The target is the addiction module toxin RelE from Bdellovibrionota.
Target sequence: MRRLFVQSTGFYRILNHRPDGEEILRRIEWEILNNPEVGDLVQSTGGVRKMRIADHSRGKGKRGGMRVLYLDLPDRNHTHLIWIYSKDDADDLSPSGKKMIRLLVEKIKGAFK
Starting binder sequence: MDDEEVEKTLREILALVEEIRRTKDPEKRKRLRKKARRLLMDVMVALADSWEEEEEEEFLMGVGPLVPQMSDEDMERLARKLRRILRRRRRQ

The two are predicted to dock like this:
Amino acid sequence: MRRLFVQSTGFYRILNHRPDGEEILRRIEWEILNNPEVGDLVQSTGGVRKMRIADHSRGKGKRGGMRVLYLDLPDRNHTHLIWIYSKDDADDLSPSGKKMIRLLVEKIKGAFK
Amino acid sequence: MDDEEVEKTLREILALVEEIRRTKDPEKRKRLRKKARRLLMDVMVALADSWEEEEEEEFLMGVGPLVPQMSDEDMERLARKLRRILRRRRRQ
Repeated sequence: MRRLFVQSTGFYRILNHRPDGEEILRRIEWEILNNPEVGDLVQSTGGVRKMRIADHSRGKGKRGGMRVLYLDLPDRNHTHLIWIYSKDDADDLSPSGKKMIRLLVEKIKGAFK
Repeated sequence: MDDEEVEKTLREILALVEEIRRTKDPEKRKRLRKKARRLLMDVMVALADSWEEEEEEEFLMGVGPLVPQMSDEDMERLARKLRRILRRRRRQ
């Protein structure tokens, strides 16, 4: 059974600016393929989960590394990679940040109608 | 948030970026940056209903997720771009 990983434009831009972006992407995809419910649901986002992944370039394990927001749509065999951020570099999600992600999710889901 | 409030908030973001440049204390710079990022996210959400399809791809899908980690220079550039968009809308 084949799963398609789709990067949101913002997600792609973040990884494309990193020399280790392909290595990071492969690890994210492996984690999600092994457990499509990895991480915790983010409230008020319409189904987005937050997983943790190590940041090898900074010597950080999963706890101190990066966070990935993703939306799994099993009925379509799609996993949308929405956002990746470092705990050290990015602010926590504000209420407005969660609302932005919900709007993005509604756009993604609307494309399948 | 109406267009006048958005314009005021964009000016506040630009003022915060200027203040960051004048600030040497790392903790104060961090607080100012966090405030500027939060205000910028508020603007992006307020404008979300008004985007055309191409603007949705640029701002909702592309730029919105970047805001919590934007550099000071990128916030300034985005804020100025959004002000230009709002000025064009007024001429309708």
Structures and outcomes alike are computed here: each verdict on binding comes from judging the interface in a predicted structure, not from a measurement.

Identify the predicted impact of p.Glu58Leu on the binding strength of the parent, meaning the best design so far, which here is the starting binder. Glu58 sits on the binder's third helix and has no lasting contact with the target.

Result: Predicted binding strength decreases, by a large margin, so the mutation is dropped and the parent stays. The model finds no clear way to dock the Leu58 mutant. The parent's contacts don't explain so large a loss, since Glu58 touches nothing steadily.

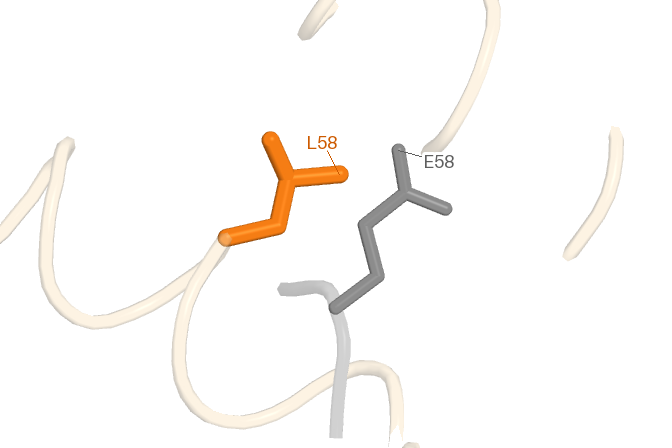
Close-up of p.Glu58Leu, with the old side chain gray and the new one orange; target residues would be blue, but none is close enough to be drawn. Only one of the repeated predictions is pictured each time, with dashes for its possible hydrogen bonds; the text counts only contacts that most of the models share.

Would you expect p.Arg37Gln, p.Glu58Asp and p.Pro65Phe together to help this binder engage the target? In the parent, Arg37 on helix 2 forms a salt bridge with the target's Asp91. Glu58 has no steady partner. Pro65, at the far end of helix 3, lies against the target's Trp83 and hydrogen-bonds to it through its backbone.

Result: No, the prediction is that they hinder engagement, and the parent is kept. Gln37 only grazes Trp83, Asp58 still touches nothing steadily, and Phe65 keeps its Trp83 contacts while spreading onto Leu93, Met100 and Ile101. The binder also shifts on the target. Gln37 has no charge to offer Asp91, which may contribute, though Lys34 now bridges to that residue and the three mutations can't be separated.

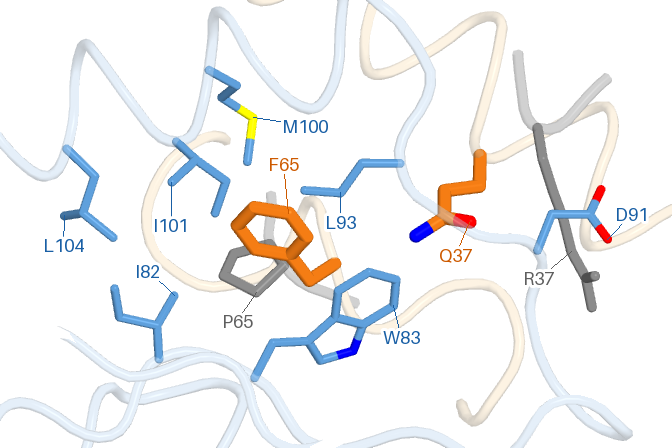
Close-up of p.Arg37Gln and p.Pro65Phe, with target residues including Trp83, Asp91, Met100 and Ile101.

I'd be very thankful if you could tell me whether the p.Gln69Leu mutant is predicted to lose or gain affinity relative to the parent. Gln69 is in the loop after helix 3, where it hydrogen-bonds to the target's Trp83 and rests against Ala90.

Result: It loses affinity, heavily, in the prediction, and the parent is unchanged. No trustworthy placement of the mutant emerges, so there are no new contacts to read. Leucine's side chain can't hydrogen-bond, and losing that ability is a likely part of the problem.

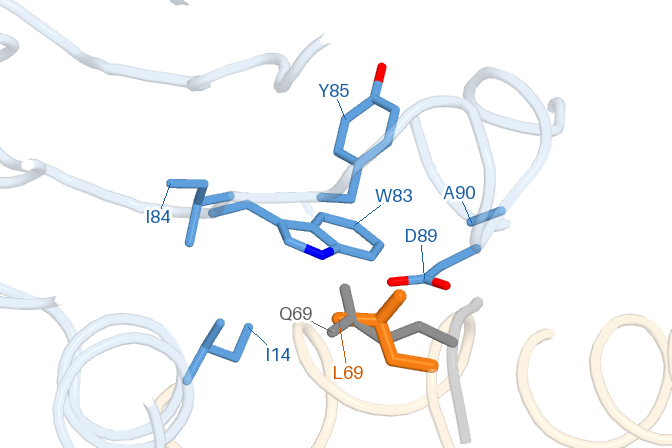
Close-up of p.Gln69Leu, with target residues including Ile14, Trp83, Tyr85 and Ala90.

Characterise the predicted effect of p.Leu66Asn on binding to the target. Leu66 ends helix 3 and nestles against the target's Gly10 and Ile14.

Result: Favourable: predicted binding improves, and Asn66 is carried forward into a new parent. Asn66 itself makes only slight contact with Ile14, so the gain doesn't come from a richer contact there. Elsewhere, Lys34 gains a salt bridge with Asp91, Glu57 gains one with Lys107, and Trp51 reaches Met100, while Arg37 loses its bridge to Asp91. The new charge pairs may account for the improvement.

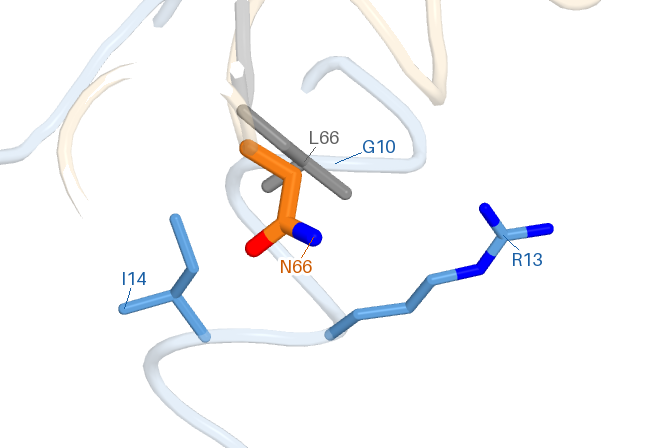
Close-up of p.Leu66Asn, with the target's Gly10, Arg13 and Ile14.

When you have a moment, I would like to know how the mutant with p.Glu56Arg, p.Glu58Lys and p.Leu60Asn compares with the parent in predicted affinity. All three residues are on helix 3. In the current parent, Glu56 forms a salt bridge with the target's Lys107, Glu58 forms one with Arg13, and Leu60 is buried against Met100, Leu103, Leu104 and Lys107.

Result: It falls far short of the reference in the prediction, and the parent stays. The model offers no reliable docked arrangement. Two acids facing basic target residues become bases, and a greasy side chain becomes polar; any of these changes could plausibly hurt, but the mutant doesn't show which one does.

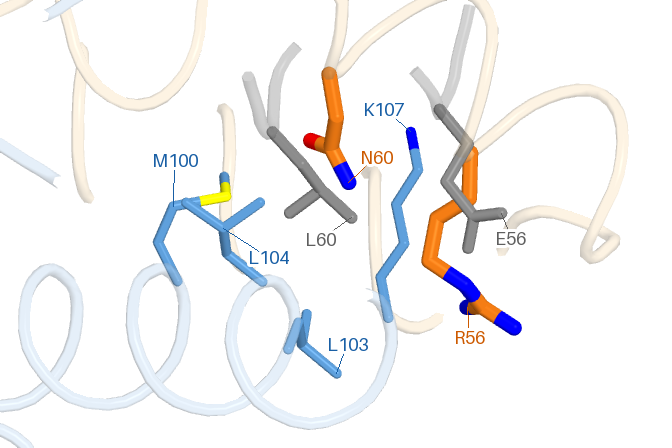
Close-up of p.Glu56Arg and p.Leu60Asn, with the target's Met100, Leu103, Leu104 and Lys107.

I need a binder predicted to be at least as good as the parent. Does the p.Val45Gln mutant clear that bar? Val45, on helix 2, sits against the target's Ser96, Lys99 and Met100.

Result: No, it is predicted to fall far short, and Val45 is retained. The mutant has no dependable pose. Glutamine is longer and polar, so it probably suits the surface beside Met100 less well than compact, nonpolar valine.

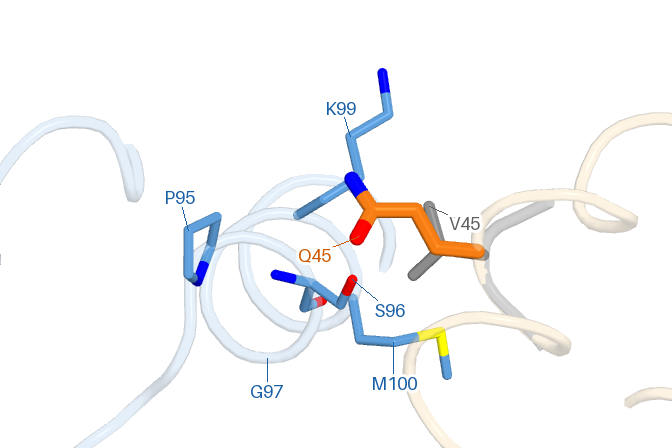
Close-up of p.Val45Gln, the mutant laid onto the earlier design's pose, with target residues including Ser96, Lys99 and Met100.

Identify the predicted impact of p.Glu57Lys on the binding strength of this binder. Glu57, on helix 3, forms a salt bridge with the target's Lys107.

Result: Predicted binding strength decreases sharply, and the parent stands. Lys57 finds no steady partner and the whole binder moves. Glu54 takes over the bridge to Lys107 and Asp49 pairs with Lys99, but Met41 leaves Trp83 and Met44 leaves Met100. The likely cause is charge: a lysine here would repel Lys107 where glutamate attracts it.

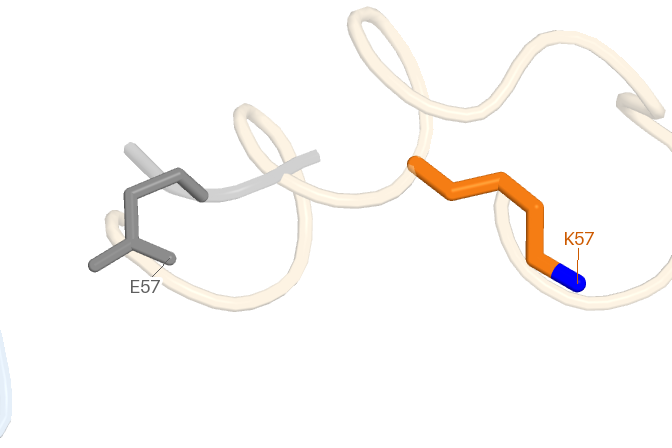
Close-up of p.Glu57Lys, the old binder laid onto the new pose; no target residue is close enough to be drawn.

Would you expect p.Met41Ile, p.Leu60Ile and p.Pro68Tyr together to help this binder engage the target? Met41, on helix 2, touches the target's Trp83, Ser96, Gly97 and Met100. Leu60 covers Met100, Leu103, Leu104 and Lys107. Pro68, in the loop, lies on Trp83 and Tyr85.

Result: No, they are predicted to hinder engagement, and none is kept. Ile41 holds on to Ser96 alone, Ile60 gives up Met100, and Tyr68 exchanges Tyr85 for Ala90. Arg38 gains a salt bridge with Asp91, which evidently doesn't make up the difference. Thinner nonpolar contact is a reasonable explanation, shared among the three mutations.

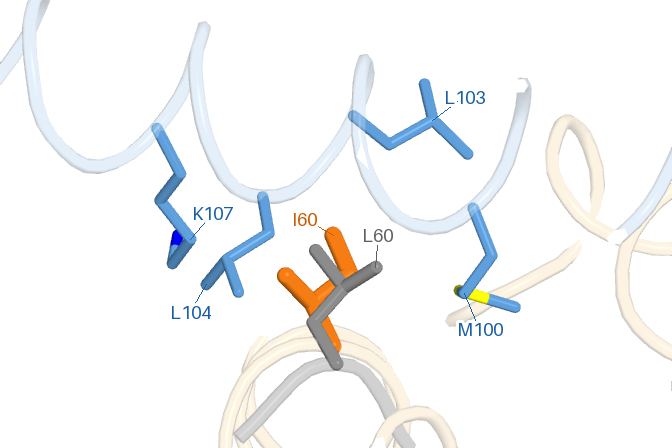
Close-up of p.Leu60Ile, with the target's Met100, Leu103, Leu104 and Lys107.

I'd be very thankful if you could tell me whether the mutant with p.Ala48Met, p.Glu58Asp and p.Pro65Ser is predicted to lose or gain affinity relative to the parent. Ala48, on helix 2, only brushes the target's Leu103. Glu58 bridges to Arg13, and Pro65 rests on Gly10 and Trp83.

Result: It loses affinity, by a wide margin, in the prediction, so the parent is unchanged. The model can't place this mutant with any certainty, and with three mutations at once the contacts don't reveal which one is responsible.

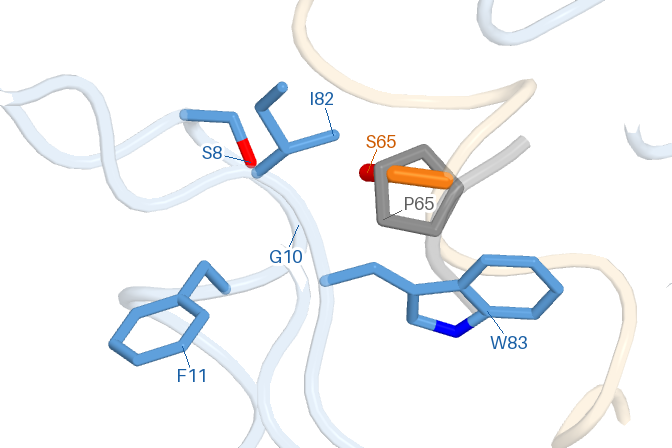
Close-up of p.Pro65Ser, with target residues including Ser8, Gly10, Phe11 and Trp83.

Characterise the predicted effect of p.Glu58Gln on binding to the target. Glu58 holds a salt bridge with the target's Arg13.

Result: Neutral: predicted binding is essentially unaltered, and the parent keeps its glutamate. Gln58 has no steady contact, and two contacts elsewhere also go, from Arg37 to the backbone of Asp89 and from Gln69 to Tyr85. The bridge to Arg13 therefore seems to add little by itself.

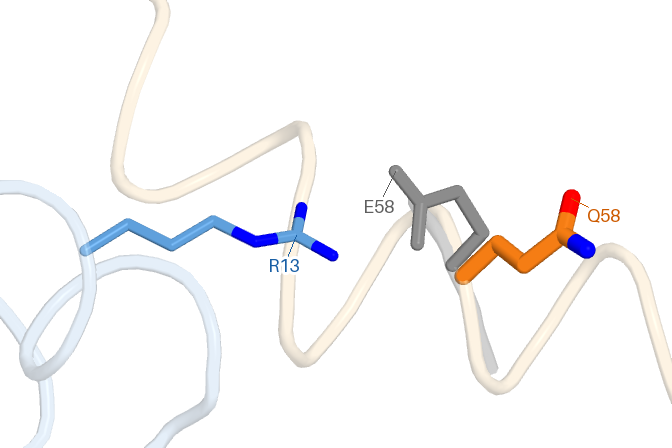
Close-up of p.Glu58Gln, with the target's Arg13.

When you have a moment, I would like to know how the p.Leu60Ala mutant compares with the parent in predicted affinity for the target. Leu60 touches the target's Met100, Leu103, Leu104 and Lys107.

Result: It falls far short of the reference in the prediction, and Leu60 stays. No convincing pose is found. Alanine is probably too small to cover the nonpolar surface that leucine fills.

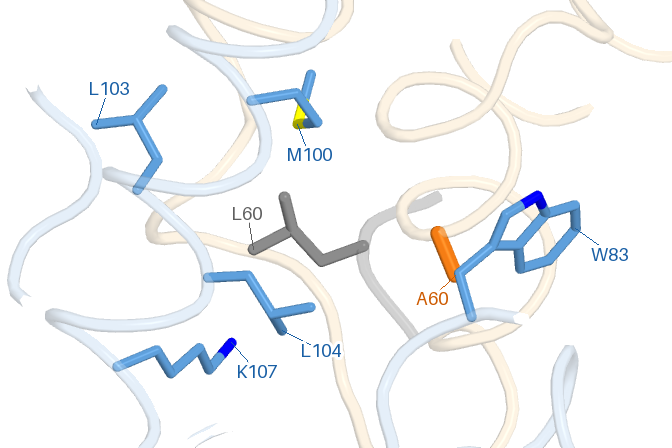
Close-up of p.Leu60Ala, with target residues including Met100, Leu103, Leu104 and Lys107.

I need a binder predicted to be at least as good as the parent. Does the mutant with p.Met41Lys, p.Glu57Ala and p.Gln69Glu clear that bar? Met41 touches the target's Trp83, Ser96, Gly97 and Met100, Glu57 bridges to Lys107, and Gln69 lies against Ile14, Tyr85 and Asp89.

Result: No, it is predicted to fall far short, and the parent remains. The docking is left unresolved. A charge replaces a nonpolar side chain at 41, the partner of Lys107 disappears at 57, and an acid arrives near Asp89 at 69. Each is a plausible fault, but none is isolated.

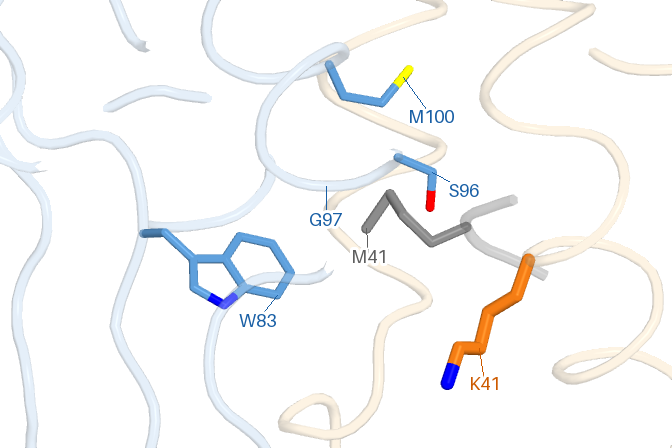
Close-up of p.Met41Lys, with the target's Trp83, Ser96, Gly97 and Met100.

Identify the predicted impact of p.Met41Phe on the binding strength of this binder. Here Met41 changes alone, with the same four target neighbours: Trp83, Ser96, Gly97 and Met100.

Result: Predicted binding strength decreases greatly, and methionine is retained. The model reaches no settled pose. Phenylalanine is nonpolar too, so greasiness alone is not enough; its bulky, rigid ring may simply fit poorly.

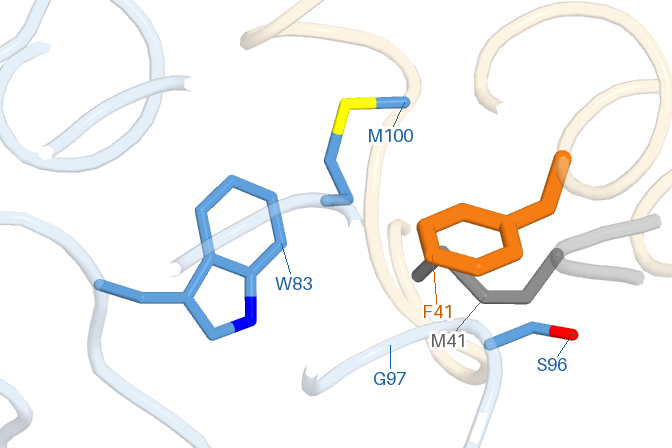
Close-up of p.Met41Phe, with the target's Trp83, Ser96, Gly97 and Met100.

Would you expect p.Glu57Met, p.Pro68Glu and p.Gln69Ala together to help this binder engage the target? Glu57 bridges to the target's Lys107, Pro68 covers Trp83 and Tyr85, and Gln69 contacts Ile14, Tyr85 and Asp89.

Result: No, they are predicted to hinder engagement severely, and the parent holds. The mutant's position on the target can't be pinned down. Losing the charge opposite Lys107 probably matters, but the two loop mutations may matter just as much.

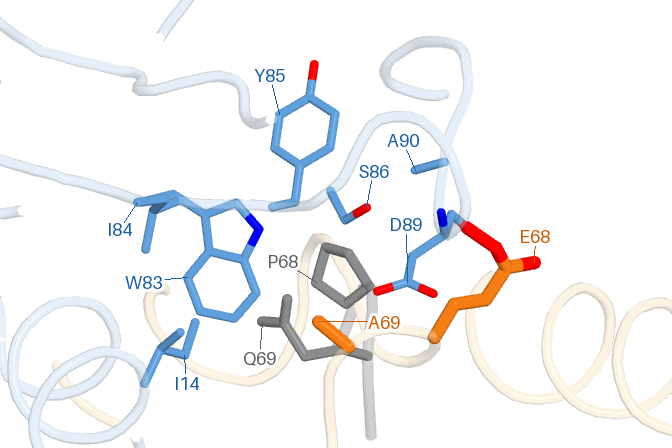
Close-up of p.Pro68Glu and p.Gln69Ala, with target residues including Ile14, Trp83, Tyr85 and Asp89.

I'd be very thankful if you could tell me whether the p.Glu58Lys mutant is predicted to lose or gain affinity relative to the parent. Glu58 again starts from its salt bridge with the target's Arg13.

Result: It loses affinity, and by a lot, in the prediction; Glu58 is kept. Lys58 has no steady contact, and the losses spread: Lys34 lets go of Asp91, Trp51 of Met100 and Leu60 of Lys107. Neutral glutamine costs almost nothing here, so the likely trouble is a positive charge near Arg13, not merely a missing bridge.

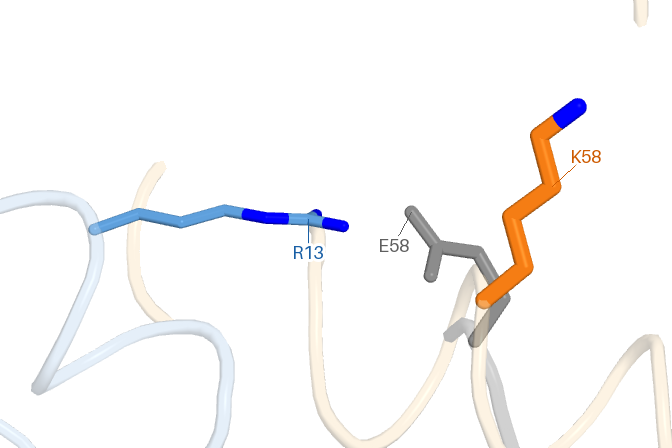
Close-up of p.Glu58Lys, with the target's Arg13.

Characterise the predicted effect of p.Leu60Met, p.Pro65Leu and p.Pro68Ile together on binding to the target. Leu60 touches Met100, Leu103, Leu104 and Lys107, Pro65 touches Gly10 and Trp83, and Pro68 touches Trp83 and Tyr85.

Result: Unfavourable: predicted binding suffers badly, and the parent stays. Met60 keeps only Leu104, Leu65 has no steady contact, and Ile68 keeps only Tyr85. The binder shifts, and Glu57 loses Lys107. All three replacements are nonpolar, so shape probably matters as well as greasiness, though no single mutation can be blamed.

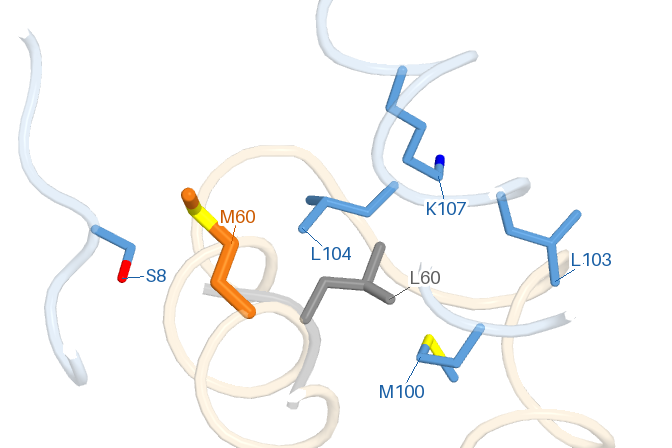
Close-up of p.Leu60Met, with target residues including Met100, Leu103, Leu104 and Lys107.

When you have a moment, I would like to know how the p.Leu60Trp mutant compares with the parent in predicted affinity for the target. Leu60 has the same four target neighbours as before.

Result: It falls far short of the reference in the prediction, so leucine remains. Trp60 reaches all four of those residues, yet Val45 loses Ser96, Trp51 loses Met100 and Glu57 loses its bridge to Lys107. The larger side chain may be crowding out its neighbours' contacts.

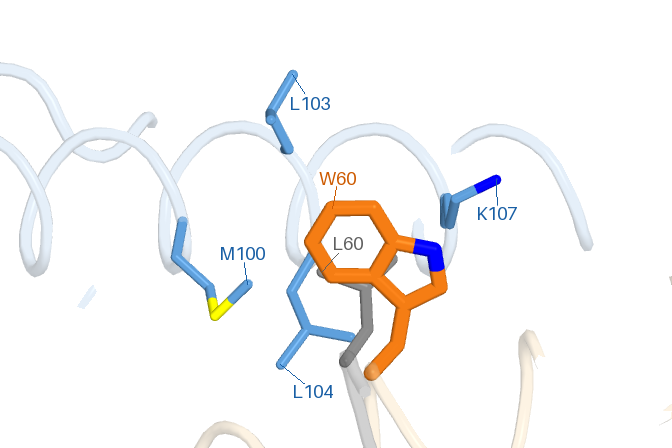
Close-up of p.Leu60Trp, with the target's Met100, Leu103, Leu104 and Lys107.

I need a binder predicted to be at least as good as the parent. Does the mutant with p.Met41Leu, p.Asp49Pro and p.Met61Ser clear that bar? Met41 touches Trp83, Ser96, Gly97 and Met100. Asp49, near the end of helix 2, touches nothing steadily. Met61, on helix 3, lies against Ser8 and Leu104 and pairs backbone to backbone with Thr9 and Gly10.

Result: Yes, and it is predicted to surpass it, so all three mutations pass into a new parent. Leu41 makes only light contact with its old neighbours and Ser94, Pro49 still touches nothing, and Ser61 keeps the backbone pairing without the side-chain contacts. The interface looks slightly leaner, so the contacts don't explain the gain, and credit can't be divided among the three.

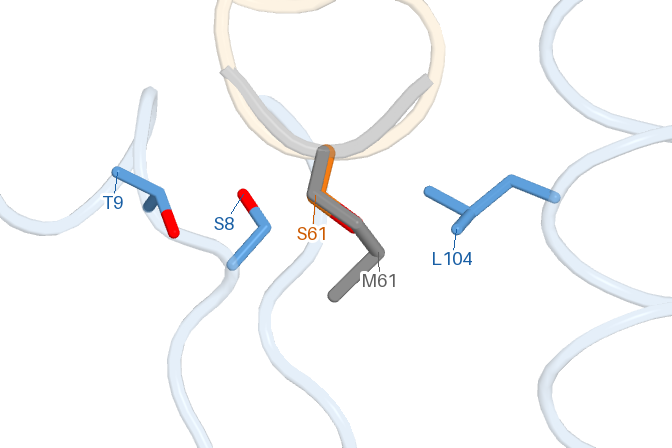
Close-up of p.Met61Ser, with the target's Ser8, Thr9 and Leu104.

Identify the predicted impact of p.Glu27Lys, p.Pro68Gly and p.Met75Ile together on the binding strength of this binder. Glu27 on helix 2 and Met75 on helix 4 have no steady target contact, while Pro68 rests on the target's Trp83 and Tyr85.

Result: Predicted binding strength decreases markedly, and the parent is kept. Gly68 makes only faint contact with Trp83, Asp89 and Ala90, Lys34 loses its bridge to Asp91, and Pro65 leaves Gly10. Glycine has no side chain to cover Trp83, which may be part of the reason, but the other two mutations aren't ruled out.

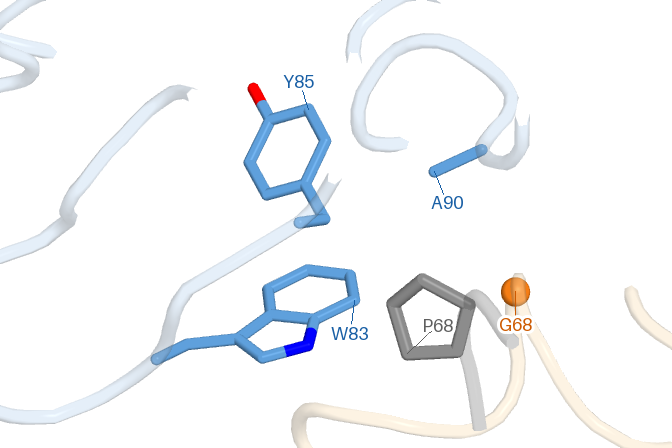
Close-up of p.Pro68Gly, with the target's Trp83, Tyr85 and Ala90.

The best design overall is therefore the parent carrying p.Leu66Asn, p.Met41Leu, p.Asp49Pro and p.Met61Ser, predicted to bind far better than the starting binder.
Final binder sequence: MDDEEVEKTLREILALVEEIRRTKDPEKRKRLRKKARRLLLDVMVALAPSWEEEEEEEFLSGVGPNVPQMSDEDMERLARKLRRILRRRRRQ

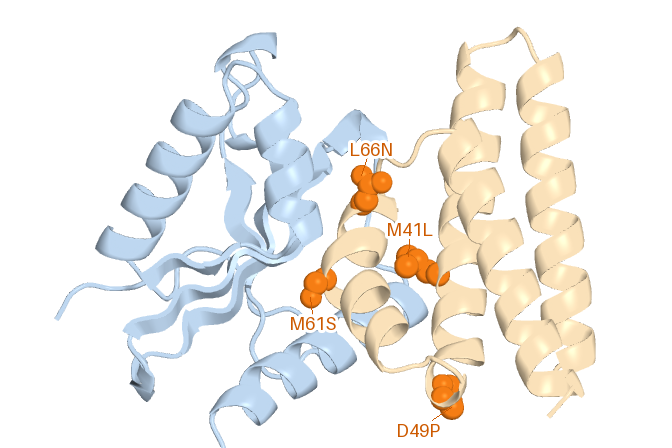
The whole final complex, with the target pale blue, the binder pale orange, and the side chains that differ from the start shown as orange spheres.

What does this target want from a binder? The predictions favor a nonpolar core facing Met100, Leu103 and Leu104, flanked by acids that answer the target's basic residues. Leu60 is the clearest case: alanine and tryptophan each fail alone, and isoleucine, methionine and asparagine appear only in losing groups. Val45 should stay nonpolar, as glutamine fails there. At 41, leucine belongs to a winning group, while phenylalanine fails alone.

Opposite Lys107, the predictions favor an acid at 57; lysine fails alone, and alanine and methionine fail only in company. Glu56 also bridges to Lys107, but its one replacement, arginine, comes in a group. At 58, facing Arg13, glutamine does as well as glutamate, whereas lysine is best avoided, and leucine failed in the starting design. Lys34, never mutated, pairs with Asp91.

Near Gly10 and Ile14, asparagine at 66 is favored over leucine on its own evidence. Serine at 61 is compatible with good predicted binding, but it arrived with two other mutations. In the loop, Gln69 is worth keeping, since leucine fails alone. Pro65 and Pro68 look worth keeping beside Trp83, more tentatively, because every replacement there was tested in a group.